# Shaping a minibinder against a DNA cytosine methyltransferase

A tryptophan flanked by a pair of arginines and a run of hydrophobic residues marks this site on an Actinomycetes DNA cytosine methyltransferase. Its strand offers both backbone hydrogen bonds and a broad ring to lean on. All structures and binding outcomes here come from computation, not measurement.

Target sequence: MARRTAPPRYRTETRVLDAADFGHAQHRRRWFLVATRDARVDLTPPAPTFVPATDVLDEHLGKRVTRRLYVADQIEAITDPDVPHLVTYRRHARPRRADQHRLATITAGGNHHAVATVTSDGTAWHRMLTNRECARAQGFDDEHVFVGKAAEVKRQIGNAVPTNIAAWLGTRVADALTTTTHWAA

Starting binder, 64 residues: MNFIKPKTIKDDDGEEVQQFQFSKEGFVFVNSNDGDDDDPEPMLYTDEEIDKLYKKYMKLVKKS

Predicted structure:
């Protein structure tokens, strides 16, 4: 026990937080370090909520699949007709019902997320997620205007901190600083 | 609570870190990560490293 060392110049609290636990339709795990001078910040997450991918997806089927896609094995594994499935451009991924799962992490580069639907007549449909859908997964409302070409917009979306986490962290820090400042006076 | 727009900065190892600031007394770092499904490891910073990152951030904020 290092009781004899000087206290750190900063008090720090660290935790991995998942956007999925904060009401986002996206799994997104990031390490956070909160630093203050004097305050101890409580980063215990709130009780998690579930928001499925369908909450941020538009209802468009996309295009009919007429050629074998990289994700063909996932599309062929779909057993529930007329239900959109999350399909990830990753080896060995399985399709996931969009009404029962969150999106995987939205990144700044590339576009790895698709939606596939097999309609009851057996037709397969496929599309990539749009920038607007990705923005909703990060907590942006539909009125938020992004400036730039599509790839520049995707980088802004993927680099953003999910809005619910950002708001929550702000309240945690503010509460800690207000309580410490109040007692210190 | 006043949020200052996050800025991306690099630590001494070249890793990208985003920082939010609420005041001189409290701020947050978050790793910038282009990976998808990986479970991130906490980045451990010494007081000197934290202070250095904070100062880099403040230079960017003052230039904006």
């Amino acid at each position: 026990m290092a009781r004899r060392t000087a206290p750190p110049r900063y008090r720090t609290e660290t935790r991995v937080l998942d956007a999925a636990d904060f009401g986002h339709a996206q799994h997104r795990r990031r390490w956070f370090l909160v630093a203050t001078r004097d305050a101890r910040v409580d980063l215990t997450p709130p009780a998690p909520t579930f928001v499925p991918a369908t909450d941020v997806l538009d209802e468009h089927l996309g295009k009919r699949v007429t050629r074998r896609l990289y994700v063909a094995d996932q599309i062929e594994a779909i057993t529930d007709p007329d239900v959109p499935h999350l399909v990830t451009y990753r080896r060995h991924a399985r399709p996931r019902r969009a009404d029962q799962h969150r999106l995987a992490t939205i990144t700044a580069g590339g576009n790895h997320h698709a939606v596939a639907t097999v309609t009851s007549d057996g037709t397969a449909w496929h599309r990539m997620l749009t920038n607007r859908e990705c923005a909703r997964a990060q907590g942006f409302d539909d009125e938020h205007v992004f400036v730039g070409k599509a790839a520049e917009v995707k980088r802004q979306i993927g680099n953003a901190v999910p809005t619910n986490i950002a708001a929550w962290l702000g309240t945690r820090v503010a509460d800690a600083l207000t309580t410490t400042t109040h007692w210190a006076a | 609570m006043n949020f200052i727009k996050p800025k991306t900065i690099k630590d001494d190892d070249g890793e990208e870190v985003q920082q939010f600031q609420f005041s001189k007394e409290g701020f947050v770092f978050v790793n910038s990560n282009d990976g998808d499904d990986d479970d991130p490891e906490p980045m451990l910073y010494t007081d000197e490293e934290i202070d250095k990152l904070y100062k880099k951030y403040m230079k960017l904020v003052k230039k904006s």

The binder's third strand, F27 to N31, pairs with the target strand carrying that tryptophan, W31. A long binder loop passes over W31, and a helix meets target P8, R9 and Y10. Each candidate is made from the running best, initially this starting design.

## E25V and Y45W

Following E25V and Y45W, predicted binding is reduced. Binder loop residue E25 shares a backbone hydrogen bond with target R37, while loop residue Y45 rests on target W31. Valine could keep that bond and tryptophan might crowd W31, but the candidate has no reliable pose in which to check. Both replacements are dropped.

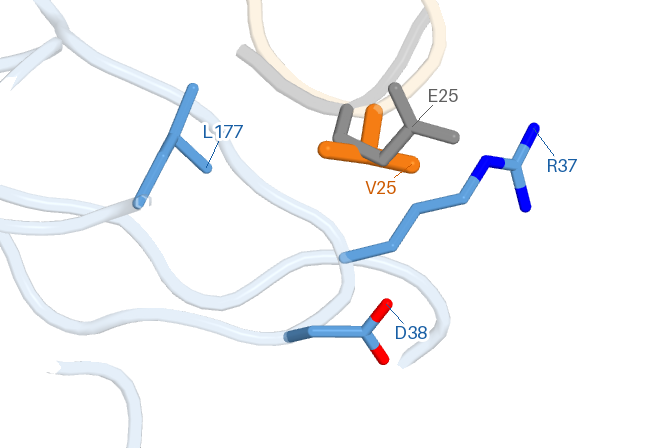
E25V near target R37, D38 and L177, with the old side chain gray, the new one orange and target residues blue. Throughout, dashed lines are the polar contacts of just the one model drawn; the description keeps to bonds found in a majority of the models.

## V28I and I50V

This candidate models V28I with I50V, and it appears to impair binding. Binder V28, in the third strand, touches target V34; I50, in the helix, touches target Y10. One gains a carbon and the other loses one. With the pose unresolved, neither can be singled out, and neither is kept.

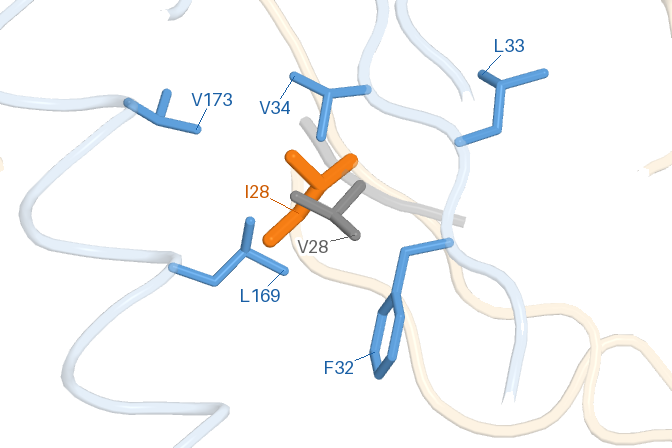
V28I beside target F32, L33, V34, L169 and V173.

## F27L, V30I and Y45L

The F27L, V30I, Y45L variant shows poorer predicted binding. In the running best, strand residue F27 lies against target Y10 and A35, V30 against target R30 and F32, and Y45 against target W31. Trading rings for leucines may thin the packing, though no dependable pose emerges. The starting design stays.

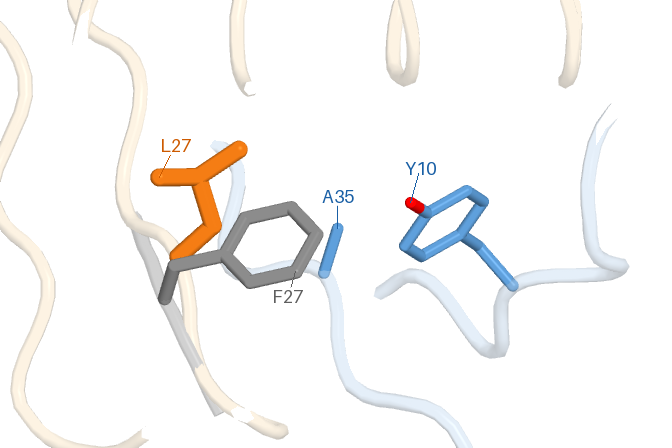
F27L with target Y10 and A35.

## D47S and D51F

The target is predicted to associate far less readily with the D47S, D51F variant than with the running best. In the binder helix, D47 hydrogen-bonds to the backbone of target R9 and Y10, while D51 forms a salt bridge with R9 and a hydrogen bond with Y10. Phenylalanine can make neither of D51's polar links, a possible cost, but the new pose is uncertain. The pair is discarded.

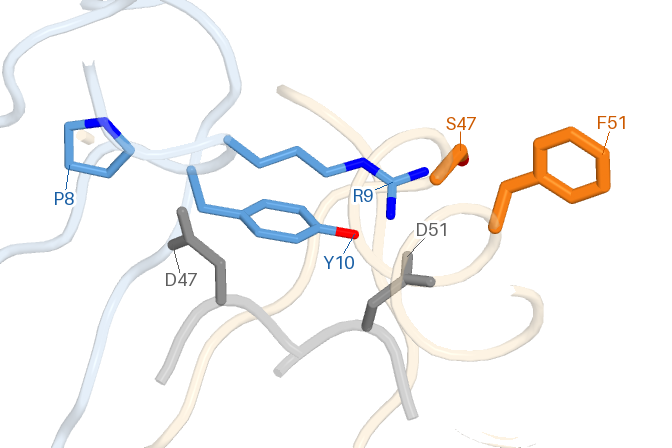
D47S and D51F by target P8, R9 and Y10, with the variant laid onto the earlier pose.

## V30A and D51L

With V30A and D51L in place, the modeled binder falls far short of the running best and has no trustworthy pose. Alanine offers target R30 and F32 less surface than valine, and leucine removes the charge facing target R9. Either could matter; neither is retained.

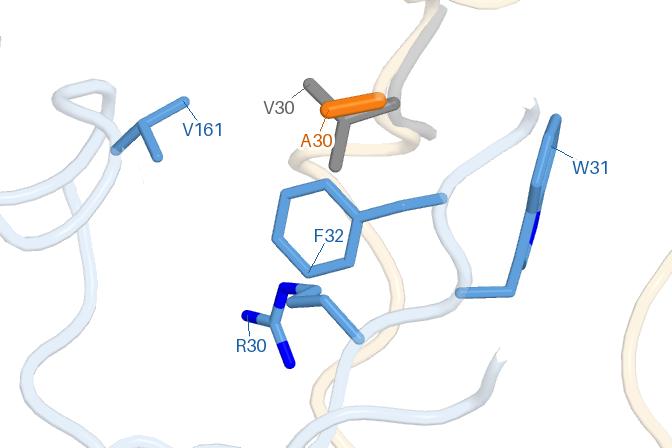
V30A among target R30, W31, F32 and V161.

## P40V

Following P40V, predicted binding is enhanced. Binder loop residue P40 sits against target V16, R29 and R30; valine keeps these neighbors and also reaches W31. A branched hydrophobic side chain on a freer backbone may fit this patch better.

Elsewhere, binder F22 gains target L169, and binder D37 bonds to the backbone of target R29, although it nears the like-charged target D18. Binder D39 loses its salt bridge to R29, and binder P42 leaves W31. This candidate becomes the running best.

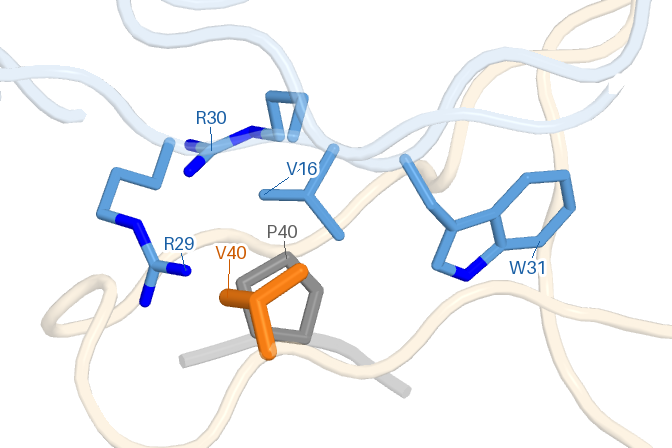
P40V against target V16, R29, R30 and W31.

## E41D

Modeling E41D suggests sharply impaired binding, with no settled pose. Binder loop residue E41 only grazes target W31, and aspartate keeps its charge on a shorter side chain. The contacts do not explain the loss. E41 stays.

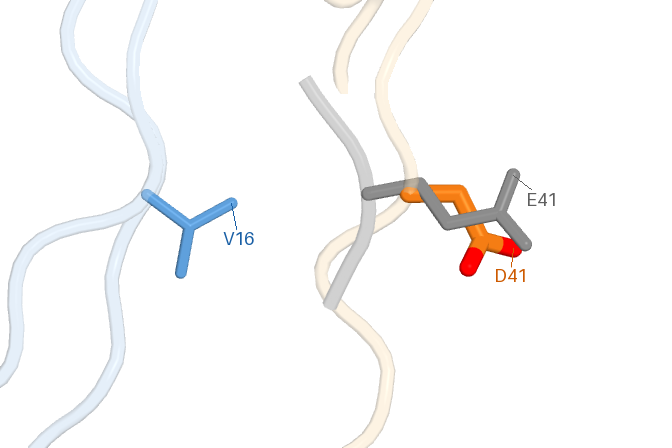
E41D near target V16, with the variant laid onto the earlier pose.

## N31Y

The N31Y variant shows much poorer predicted binding. Binder N31 pairs backbone to backbone with target W31, adds a side-chain hydrogen bond to that backbone, and touches target R30. Tyrosine is probably too long to reproduce the amide's bond, though its placement is unresolved. N31 is retained.

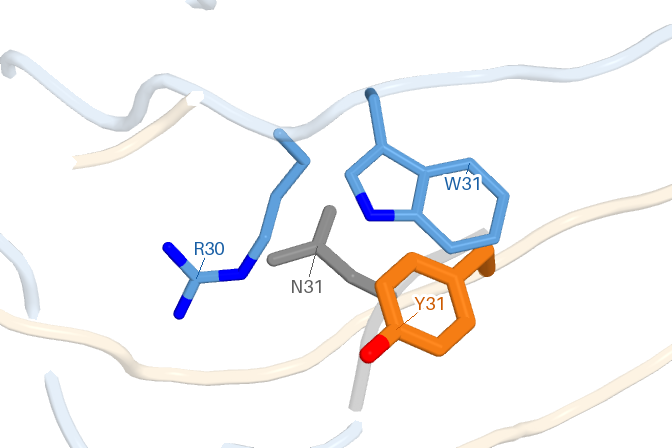
N31Y by target R30 and W31, with the variant laid onto the earlier pose.

## F27L

The target is expected to associate far less readily with the F27L variant. Binder F27 hydrogen-bonds through its backbone to target A35 and lays its ring against Y10 and A35. Leucine may cover that surface less well in this sequence context, but there is no reliable pose to confirm it. The running best stands.

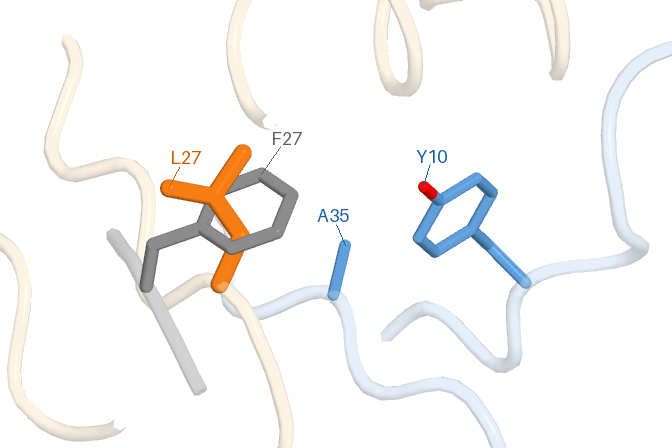
F27L next to target Y10 and A35.

## D36Y

With D36Y in place, the binder is predicted to underperform the running best badly. Binder loop residue D36 forms a salt bridge with target R90, which neutral tyrosine cannot replace. That is a plausible cause, although the variant's pose is uncertain. Aspartate stays.

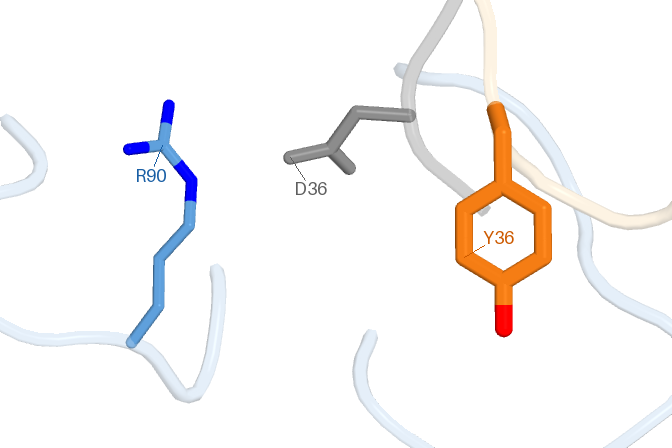
D36Y near target R90.

## S32A and M43K

Following S32A and M43K, computed binding improves. Both are binder loop positions. Residue 32 makes no lasting target contact before or after, while K43 lies on target W31 as methionine did. Binder D37 loses its bond to the target R29 backbone. Lysine's hydrocarbon stem and positive tip can suit an aromatic ring, but the contacts do not show which replacement helps. Both are carried forward.

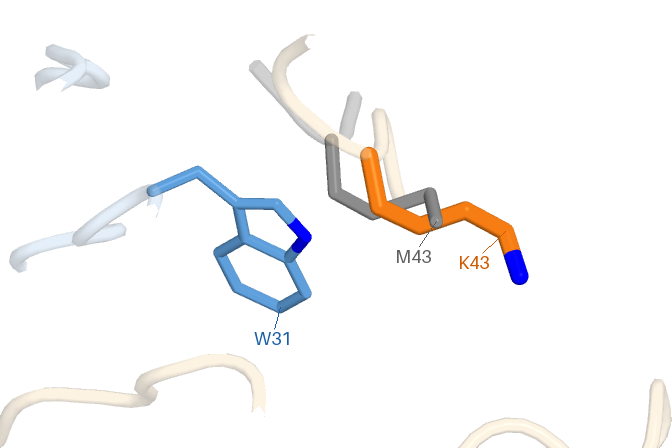
M43K beside target W31.

## V28I and D51F

Here the model carries V28I and D51F, and binding appears greatly impaired. Binder I28 reaches beyond target V34 to L169 and V173, while binder F22 loses L169 and G170, perhaps displaced by it. F51 keeps target P7 and P8 but loses aspartate's packing and hydrogen bond with Y10. Binder F29 leaves target W31 as P42 returns to it. New hydrophobic contacts can come at a neighbor's expense, and the pair is rejected.

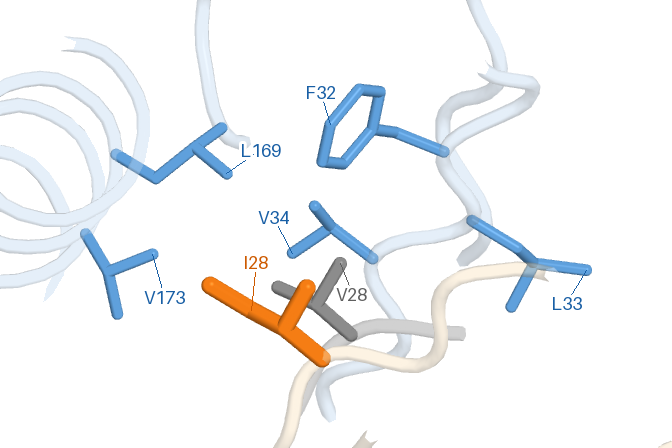
V28I among target F32, L33, V34, L169 and V173.

## F22P and F29I

The F22P, F29I variant shows far poorer predicted binding. F22, in the binder's second strand, covers target helix residues L169, G170 and V173; proline holds none of them. Binder residue 29 leaves target W31 and L33 for V34 and V173, giving up its backbone bond to L33. Binder Q18 also loses its bond to target N159. The strand pairing seems to have shifted, and neither replacement is kept.

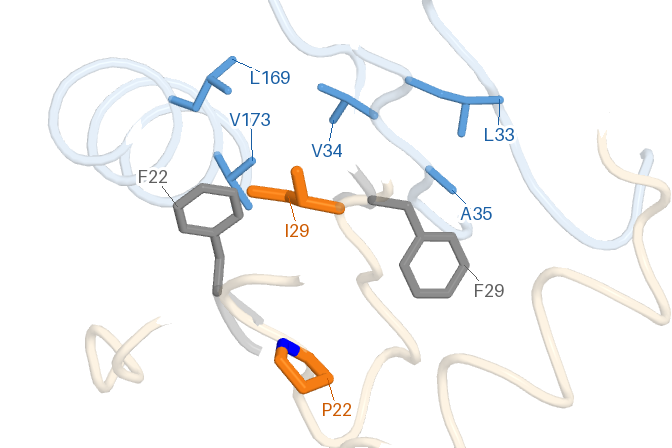
F29I and F22P with target L33, V34, A35, L169 and V173, the old binder laid onto the new pose.

## F27L, N33P and D47S

The target is predicted to associate more readily with the F27L, N33P, D47S variant than with the running best. Binder L27 keeps target Y10 and the backbone bond to A35, while binder I50 takes over packing against A35. In the loop, P33 rests on target R30 in place of a backbone hydrogen bond. S47 still touches target R9 and bonds to the Y10 backbone, as a small hydroxyl can. Binder V28 loses target V34, and binder D51 loses Y10.

F27L fared badly alone, so its effect apparently depends on context, perhaps on I50 filling in. No single replacement can take the credit; all three enter the running best.

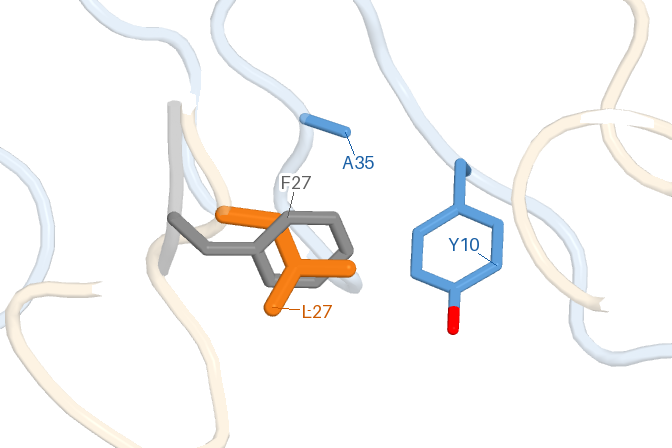
F27L alongside target Y10 and A35.

## F29I

With F29I in place, the modeled binder falls well behind the running best. Isoleucine preserves this strand position's contacts with target W31 and L33, including the backbone bond. However, binder L27 slips from target Y10 to A35, and binder D51 loses target P7, while V28 regains target V34. A flat ring may support the interface better than a branched chain, though these shifts hardly explain so large a drop. F29 stays.

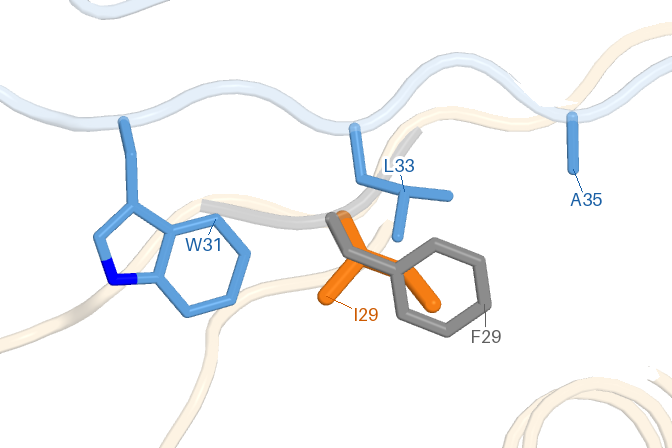
F29I with target W31, L33 and A35.

## V30A and D51F

Following V30A and D51F, predicted binding is greatly reduced, and no firm pose remains. Binder V30 fills space by target R30 and F32, which alanine may leave open. D51 now touches only target P7 and P8, so a lost salt bridge cannot be the reason. Neither replacement is adopted.

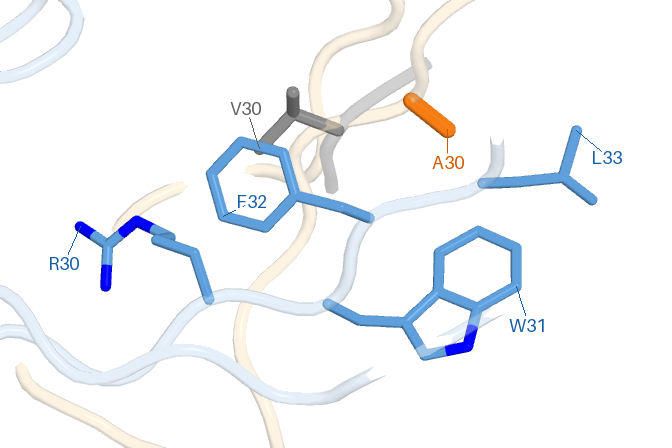
V30A near target R30, W31, F32 and L33.

## What the target favors

The best design overall carries F27L, S32A, N33P, P40V, M43K and D47S. It has a confidently modeled interface and far better predicted binding than the start.

Final sequence: MNFIKPKTIKDDDGEEVQQFQFSKEGLVFVNAPDGDDDDVEPKLYTSEEIDKLYKKYMKLVKKS

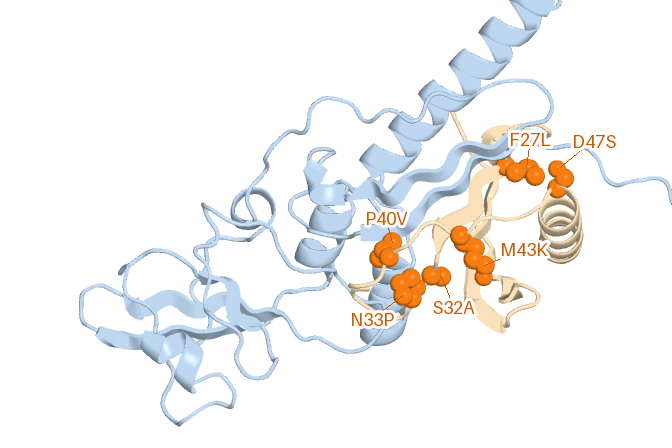
The final complex, with the target pale blue, the binder pale orange and side chains that differ from the start as orange spheres.

The predictions favor a binder strand paired with target W31, L33 and A35, carrying aromatic F29 and the small amide of N31. Around target W31, they favor valine at binder position 40 and accept lysine at 43 beside Y45. Binder F22 covers the target helix, and V30 sits against target R30 and F32. Near target Y10, leucine at 27 and serine at 47 succeed in the models only together with P33.

Avoid F29I, N31Y, D36Y and E41D, each predicted to be costly alone. Be wary of proline at 22, isoleucine at 28, and replacing V30, Y45 or D51: these appear only in losing combinations, so their individual costs are unknown.